Nanobody design against a TonB C-terminal domain-containing protein

The target was a TonB C-terminal domain-containing protein from unclassified Elusimicrobiota, possibly a single domain of it.

Target sequence: MGNRRILKRVSPVSPDWVATRSLDLTVTVRFQVLPDGRVKPGAVIQKTSGFPDIDTRAIKALSQWRFQPVEAKAGAAEVWGRVTFRFTS

Starting nanobody, numbered sequentially along the chain: QVQLVESGGGLVQTGGSLRLSCAASGRTSSIKITGWFRQAPGKEREFVSSIILELNIQFYANSVKGRFTISRDNAKNTVYLQMNSLKAEDTAVYYCAALKDGPRHFLDSGSYDYWGQGTQVTVSS

Predicted starting complex, target first:
């Protein structure tokens, strides 16, 4: 994420079975942000929760985040952000 | 309701390559994960690789990272396992498996709802 501000943050909705089973799950995602502030498609799971539904919910939530726009400049290095989502009861 | 058919197995020398295919038919829209497992003689079935179909996110067992690649072809309802730099230890029956939605751990073979009949891969020196 560097120094870019988060303008819109969306939390994933935890499925009922996480609470029912008293689970504490995490998903760590690496991603890039486009100059206009959108999350670039193709985010990478760095640490899986082990559950496809949880990992999917994390990626879908992250795709709705918005960051402060910057001017698009030729040759600008791509900067990777990292976020960990936690799913608890 | 879902049928999985593996193909592409065979005999190959150490260092060689094979490409396995898993063709899905039936109510394939219910499938969220397609994975590959393998079972060598006298061993338990073990996880090899899987893909979250909606997100195109891949996972690999440590023993195959860097050598195997899982991919999909949405138009053909087919998932592939490209196996490179094959070793004798890779000799096994390879099974395609599909997991519907639900609170199940995708590394656990007991979590998968549908299974193919398997395809033999034999790596010889």
């Amino acid at each position: 994420m560097g120094n870019r501000r988060i303008l819109k943050r969306v939390s994933p909705v935890s499925p009922d079975w996480v609470a029912t089973r008293s689970l504490d799950l995490t998903v760590t995602v690496r991603f890039q942000v486009l100059p206009d502030g959108r999350v670039k498609p193709g985010a990478v799971i760095q640490k899986t929760s082990g559950f496809p539904d949880i990992d999917t919910r994390a990626i879908k939530a992250l795709s709705q985040w918005r960051f402060q726009p910057v001017e698009a400049k030729a040759g600008a290095a791509e900067v990777w952000g990292r976020v960990t989502f936690r799913f608890t009861s | 309701q879902v049928q999985l058919v593996e193909s592409g197995g065979g005999l190959v020398q150490t260092g060689g390559s094979l490409r396995l295919s898993c063709a899905a038919s039936g109510r394939t829209s219910s499938i969220k994960i397609t994975g590959w497992f393998r079972q060598a003689p006298g061993k338990e079935r073990e996880f090899v690789s899987s893909i979250i179909l909606e997100l195109n996110i891949q996972f690999y067992a440590n023993s195959v990272k860097g050598r195997f690649t899982i991919s999909r072809d949405n138009a053909k309802n087919t998932v592939y396992l490209q196996m490179n730099s094959l070793k004798a230890e890779d000799t096994a029956v390879y099974y395609c498996a599909a997991l519907k939605d639900g609170p199940r751990h995708f590394l656990d073979s007991g979590s998968y709802d549908y299974w193919g009949q398997g395809t033999q891969v034999t790596v010889s020196s």

All structures and binding outcomes here were predicted from models of the complex, and none was measured.

Round 1 applied p.Ile52Leu + p.Glu54Gly + p.Leu99Tyr to the starting design, the first two in CDR2 and the third in CDR3. The variant was about level with its parent in silico. Neither could be placed reliably on the target, so there were no contacts to compare and little to learn about these positions. The starting design remained the parent.

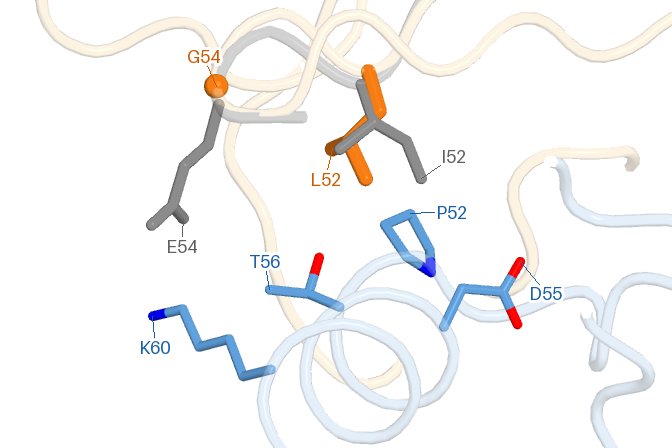
Binder substitutions p.Ile52Leu + p.Glu54Gly with target Pro52, Asp55, Thr56 and Lys60, showing old side chains in gray, new ones in orange and target residues in blue. Dashes in these pictures mark polar contacts in a single prediction; the text goes by what most predictions agree on, which may be fewer bonds.

Round 2 made p.Phe59Val in CDR2, and predicted affinity rose sharply. The model now settled on a definite binding mode, in which the binder's Val59 rested against Thr48 in a target loop. A compact nonpolar side chain suits the methyl group of threonine, and the larger phenyl ring may have hindered a close approach, although its contacts were unknown. This variant became the parent.

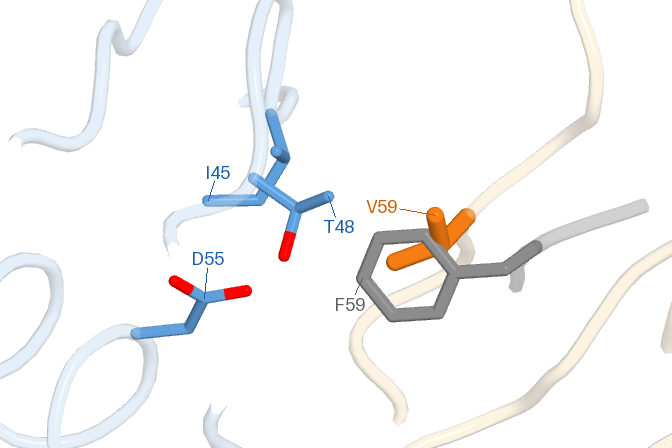
Binder p.Phe59Val with target Ile45, Thr48 and Asp55.

Round 3 tested p.Ile57Phe, also in CDR2, which underperformed the parent by a wide margin in silico. The binder's Ile57 had lain against the target's strand residue Ile45 and helix residues Thr56 and Ile59, a largely nonpolar patch. With phenylalanine the complex could no longer be modeled with confidence. The ring kept the hydrophobic character, so its bulk or flat shape was the likelier problem. The substitution was dropped.

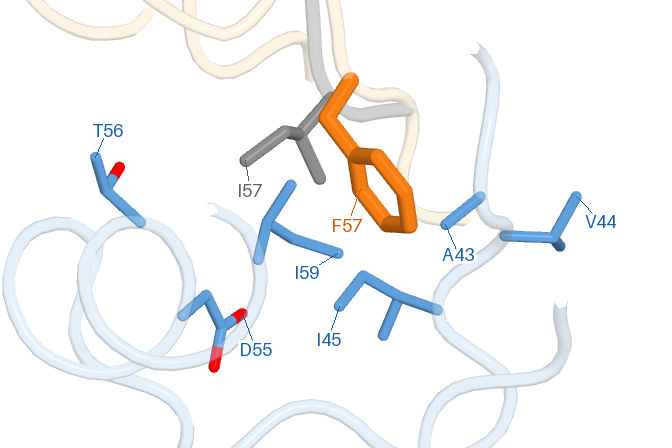
Binder p.Ile57Phe laid onto the parent's pose, with target Ile45, Asp55, Thr56 and Ile59.

Round 4 tried p.Ile57Val at the same position, and predicted affinity fell steeply. Valine is only one carbon shorter than isoleucine, yet no dependable complex emerged. It may have been too short to span target Ile45, Thr56 and Ile59. Together with the phenylalanine result, this suggested a patch selective for size and shape, and Ile57 stayed.

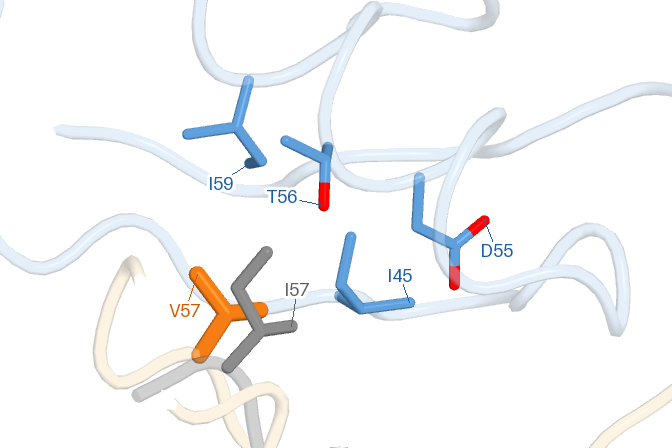
Binder p.Ile57Val with target Ile45, Asp55, Thr56 and Ile59.

Round 5 introduced p.Val59Asp, which was far inferior by the score. Valine had provided a nonpolar contact with target Thr48, whereas the aspartate variant had no trustworthy placement. A carboxylate is costly to remove from water, and the target's nearby Asp55 may also have repelled it. The parent kept Val59.

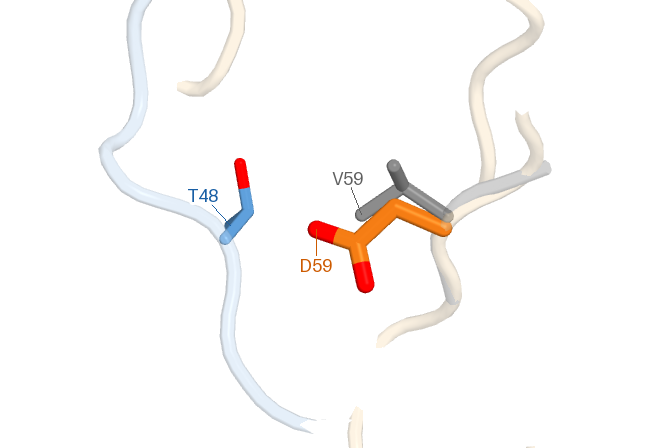
Binder p.Val59Asp laid onto the parent's pose, with target Thr48.

Round 6 combined p.Ile33Leu + p.Ile52Trp + p.Phe106Tyr, one substitution in each CDR. The variant underperformed heavily in silico, and its position on the target became uncertain. All three original residues had touched the target's Pro52. The binder's Ile52 had also met target Asp55, while Phe106 had lain along target Thr48, Gly50 and Phe51 and shared a backbone hydrogen bond with Gly50. Reshaping so much around one proline could have crowded it, but no single substitution could be blamed. None was kept.

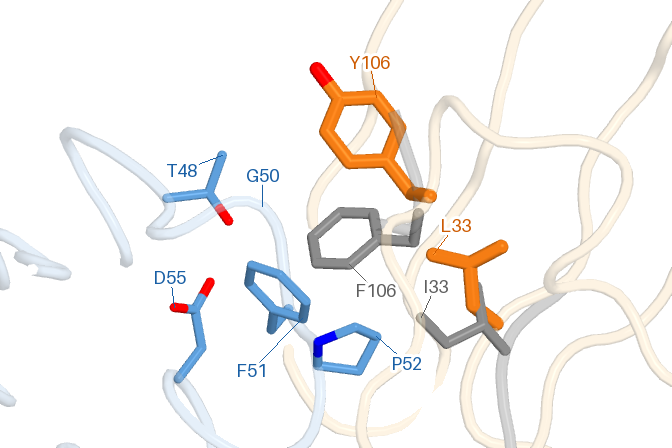
Binder p.Ile33Leu and p.Phe106Tyr with target Thr48, Gly50, Phe51, Pro52 and Asp55.

Round 7 used p.Ile33Leu + p.Ile52Trp + p.Arg104Tyr, and the drop in predicted affinity was again large. The binder's Phe106 was intact this time, and its Arg104 had only grazed target Gly50, Phe51 and Pro52, but the model still found no convincing complex. Suspicion therefore fell on the pair shared with round 6, particularly the bulky tryptophan beside target Pro52. Neither was tested alone, and the tyrosine could have contributed. The parent was unchanged.

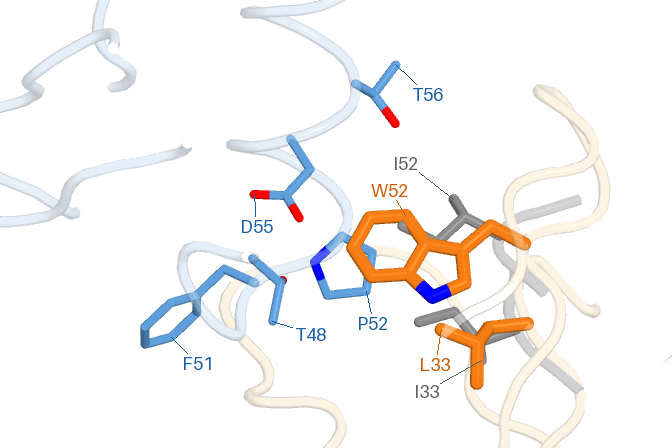
Binder p.Ile33Leu and p.Ile52Trp with target Thr48, Phe51, Pro52, Asp55 and Thr56.

Round 8 made the conservative CDR3 substitution p.Arg104Lys, which was inferior to the parent by the score. Lysine preserved the positive charge and the same glancing contact with target Gly50, Phe51 and Pro52, so the contacts did not explain the difference. Arg104 was retained.

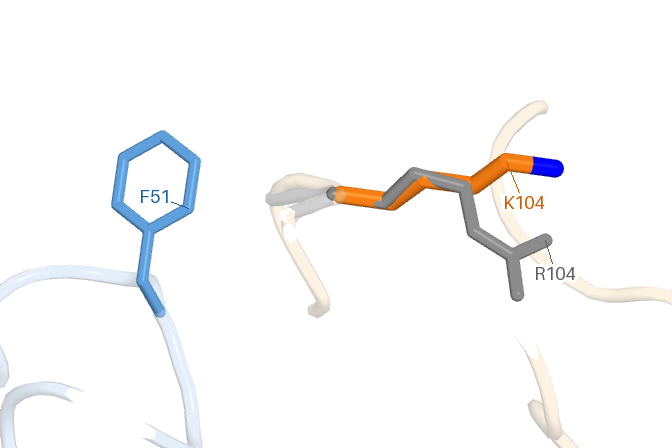
Binder p.Arg104Lys with target Phe51.

Round 9 tested p.Phe106Trp, and predicted affinity fell. Like phenylalanine, tryptophan covered target Thr48, Gly50, Phe51 and Pro52 and held the backbone hydrogen bond to Gly50. It also formed a hydrogen bond to Thr48, and the binder's His105 gained one to the Gly50 backbone. In CDR2, however, the binder's Leu55 lost contact with target Ile59. The larger ring may have shifted the nanobody enough to trade a useful nonpolar contact for hydrogen bonds of less value. Phe106 stayed.

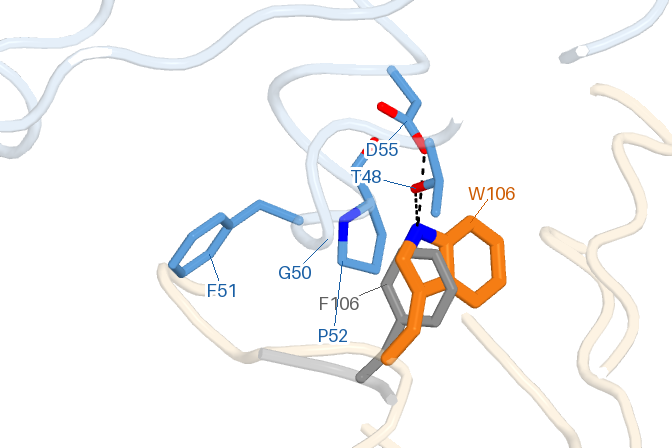
Binder p.Phe106Trp with target Thr48, Gly50, Phe51, Pro52 and Asp55.

Round 10 followed with p.Phe106Arg, which underperformed severely in silico. Phenylalanine had presented a flat, nonpolar face to the target's uncharged Thr48, Gly50, Phe51 and Pro52. With a flexible, charged arginine in its place, the binding mode was no longer well defined. This surface appeared to need an aromatic ring and, given the tryptophan result, preferably one of phenylalanine's size. The variant was discarded.

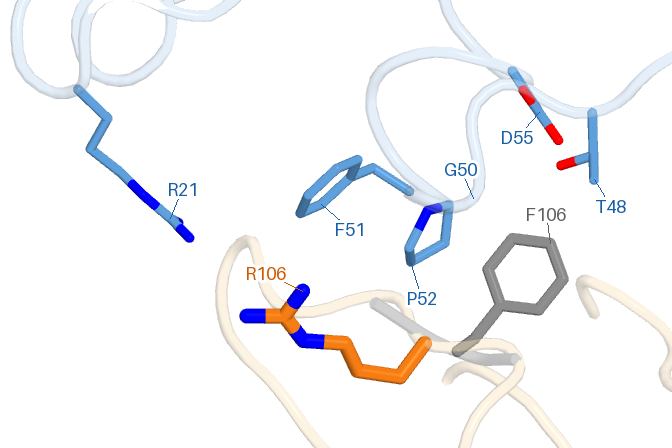
Binder p.Phe106Arg laid onto the parent's pose, with target Arg21, Thr48, Gly50, Phe51, Pro52 and Asp55.

Round 11 changed the next CDR3 residue with p.Leu107His, and the result was far inferior by the score. Leucine had leaned on target Thr48, while the histidine variant could not be positioned reliably. A rigid, polar ring may have fitted poorly there, although so limited an original contact did not readily explain the size of the loss. Leu107 remained.

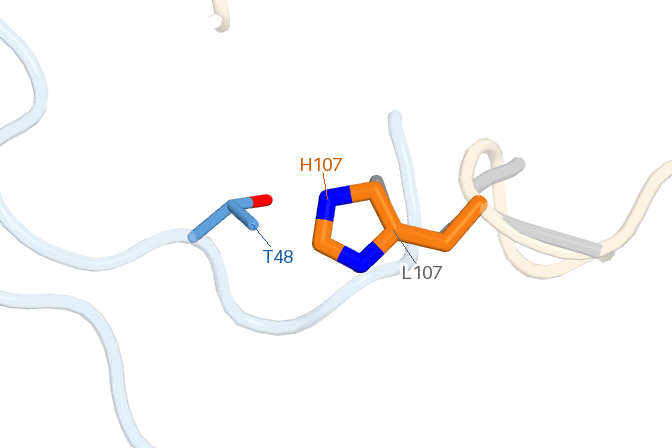
Binder p.Leu107His laid onto the parent's pose, with target Thr48.

In round 12, p.Leu107Tyr produced a steep fall in predicted affinity. Leucine's contact with target Thr48 again gave way to an unresolved complex. That both histidine and tyrosine had this effect suggested that rings were hard to accommodate here in this parent, whether against the target or within CDR3 itself. The substitution was not carried forward.

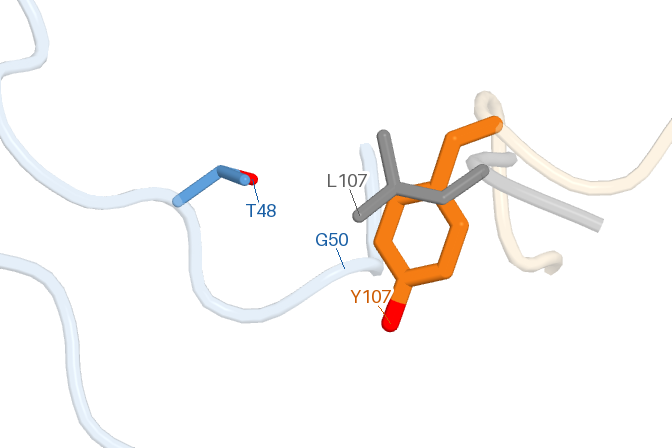
Binder p.Leu107Tyr with target Thr48 and Gly50.

Round 13 returned to CDR2 with p.Leu55Phe, which underperformed the parent in silico. Both side chains lay against Thr56, Ile59 and Lys60 on a target helix, and in the variant the binder's Glu54 gained a contact with Thr56. The contacts thus offered no clear cause, though leucine may simply have followed the helix surface better than a flat ring. Leu55 was kept.

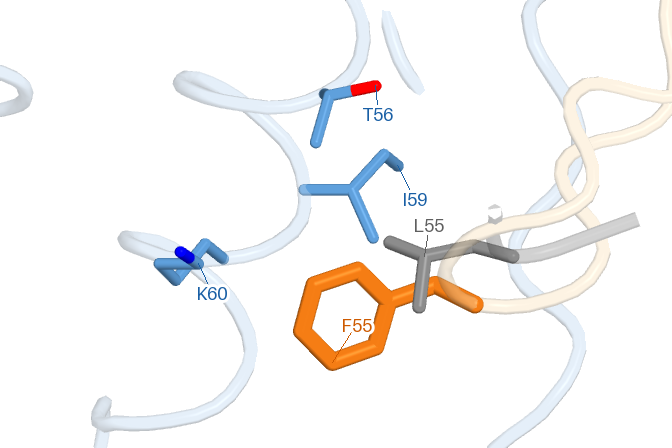
Binder p.Leu55Phe with target Thr56, Ile59 and Lys60.

Round 14 made p.Pro103Arg in CDR3, and predicted affinity rose greatly. Arginine kept proline's contact with target Trp17 and its backbone hydrogen bond to target Arg21, while bringing a like charge close to that arginine. The clearer gains lay elsewhere: the binder's Lys32 formed a salt bridge with target Asp53, and its Gly102 made a backbone-to-backbone hydrogen bond with the same residue. The binder's Leu107, meanwhile, eased away from target Thr48. Removing proline's constraint may have let CDR3 reseat itself, with the new bonds to Asp53 outweighing any repulsion. This variant became the parent.

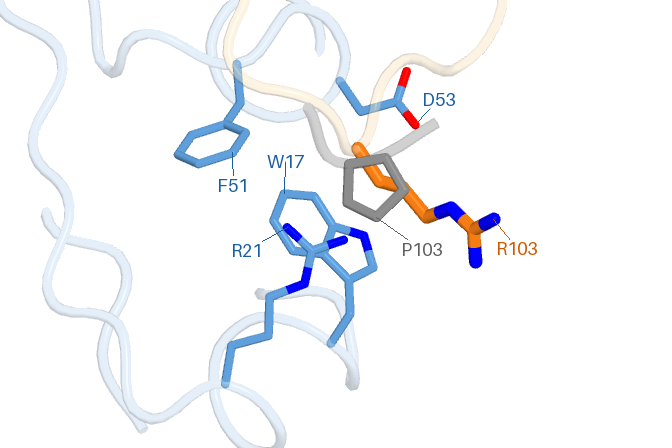
Binder p.Pro103Arg with target Trp17, Arg21, Phe51 and Asp53.

Round 15 combined p.Val59His + p.His105Arg + p.Leu107Lys, and the variant outperformed its parent in silico. The binder's His59 preserved valine's contact with target Thr48, reached target Ile45 and formed a hydrogen bond to target Asp55. Smaller than phenylalanine and able to donate a hydrogen bond, histidine plausibly suited this partly nonpolar, partly acidic spot. In CDR3, Arg105 touched target Phe51, where histidine had touched both Gly50 and Phe51. Lys107 only brushed target Thr48, but leucine's hold on Thr48 and Gly50 had already been marginal. His59 offered the most visible explanation, although no variant isolated its effect. All three substitutions passed into the new parent.

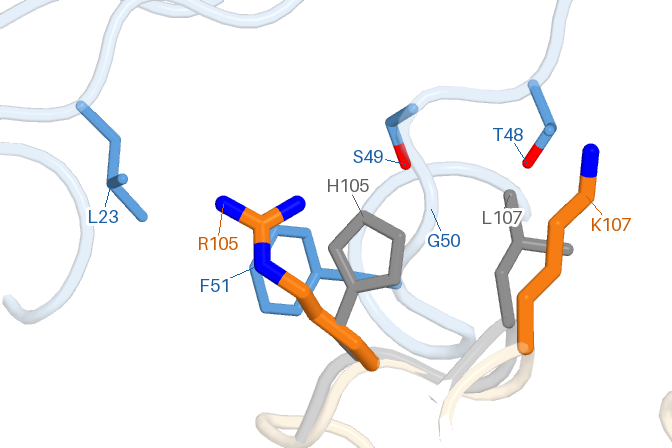
Binder p.His105Arg and p.Leu107Lys with target Leu23, Thr48, Ser49, Gly50 and Phe51.

Round 16 tested p.Lys32Asn in CDR1, and predicted affinity was essentially unchanged. The salt bridge to target Asp53 became a hydrogen bond to the same residue, suggesting that a neutral donor could serve about as well as a positive charge. With no gain from the exchange, Lys32 stayed.

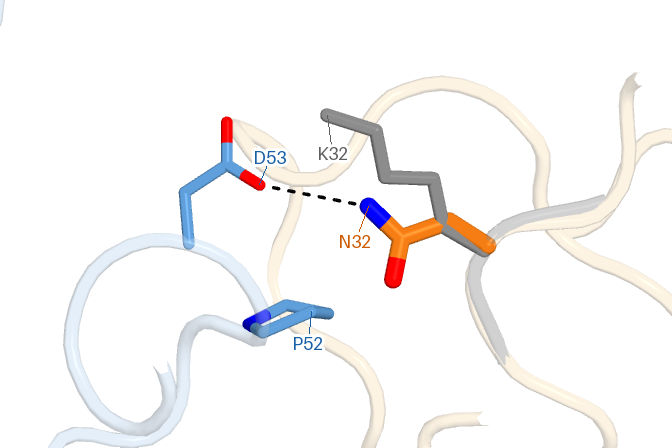
Binder p.Lys32Asn with target Pro52 and Asp53.

The best design overall came from round 15 and differed from the start by p.Phe59His + p.Pro103Arg + p.His105Arg + p.Leu107Lys. It was far superior to the starting nanobody by the score, and its interface was modeled with confidence.

Final sequence: QVQLVESGGGLVQTGGSLRLSCAASGRTSSIKITGWFRQAPGKEREFVSSIILELNIQHYANSVKGRFTISRDNAKNTVYLQMNSLKAEDTAVYYCAALKDGRRRFKDSGSYDYWGQGTQVTVSS

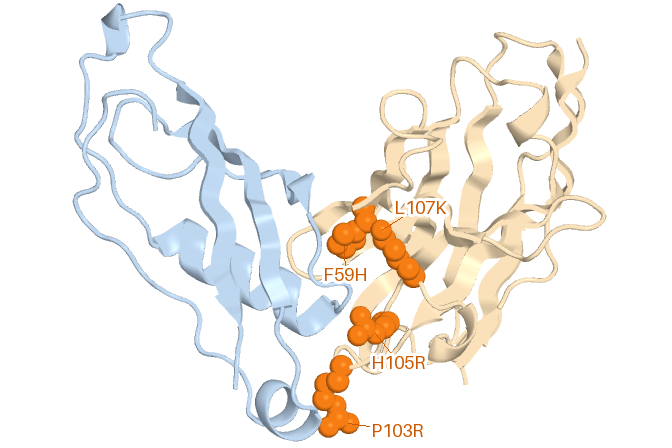
The whole final complex, with the target in pale blue, the binder in pale orange and the side chains that differ from the start as orange spheres.

For this target, the predictions favored closely fitted nonpolar side chains at the core of the interface. The binder's Phe106 covered target Thr48, Gly50, Phe51 and Pro52 and bonded to the Gly50 backbone, while binder Ile33 and Ile52 also met Pro52. Against the target's strand and helix, the preferred residues were Ile57, touching Ile45, Thr56 and Ile59, and Leu55, touching Ile59 and Lys60. Binder position 59 did well with valine against target Thr48, and the best design carried a histidine there that also bonded to target Asp55.

Around that core, the models favored polar partners for target Asp53: lysine or asparagine at binder position 32, and the backbone of binder Gly102. Arginine was much preferred to proline at binder position 103, beside target Trp17 and Arg21, and preferred to lysine at 104. The binder's Glu54 paired with target Lys60 and its Arg105 lay against target Phe51, though neither position was tested alone.

The predictions argued against phenylalanine at binder positions 55, 57 and 59, valine at 57, aspartate at 59, tryptophan or arginine at 106, histidine or tyrosine at 107, and combinations containing p.Ile33Leu + p.Ile52Trp. Enlarging a core side chain brought no predicted benefit in these cases, even when it added hydrogen bonds.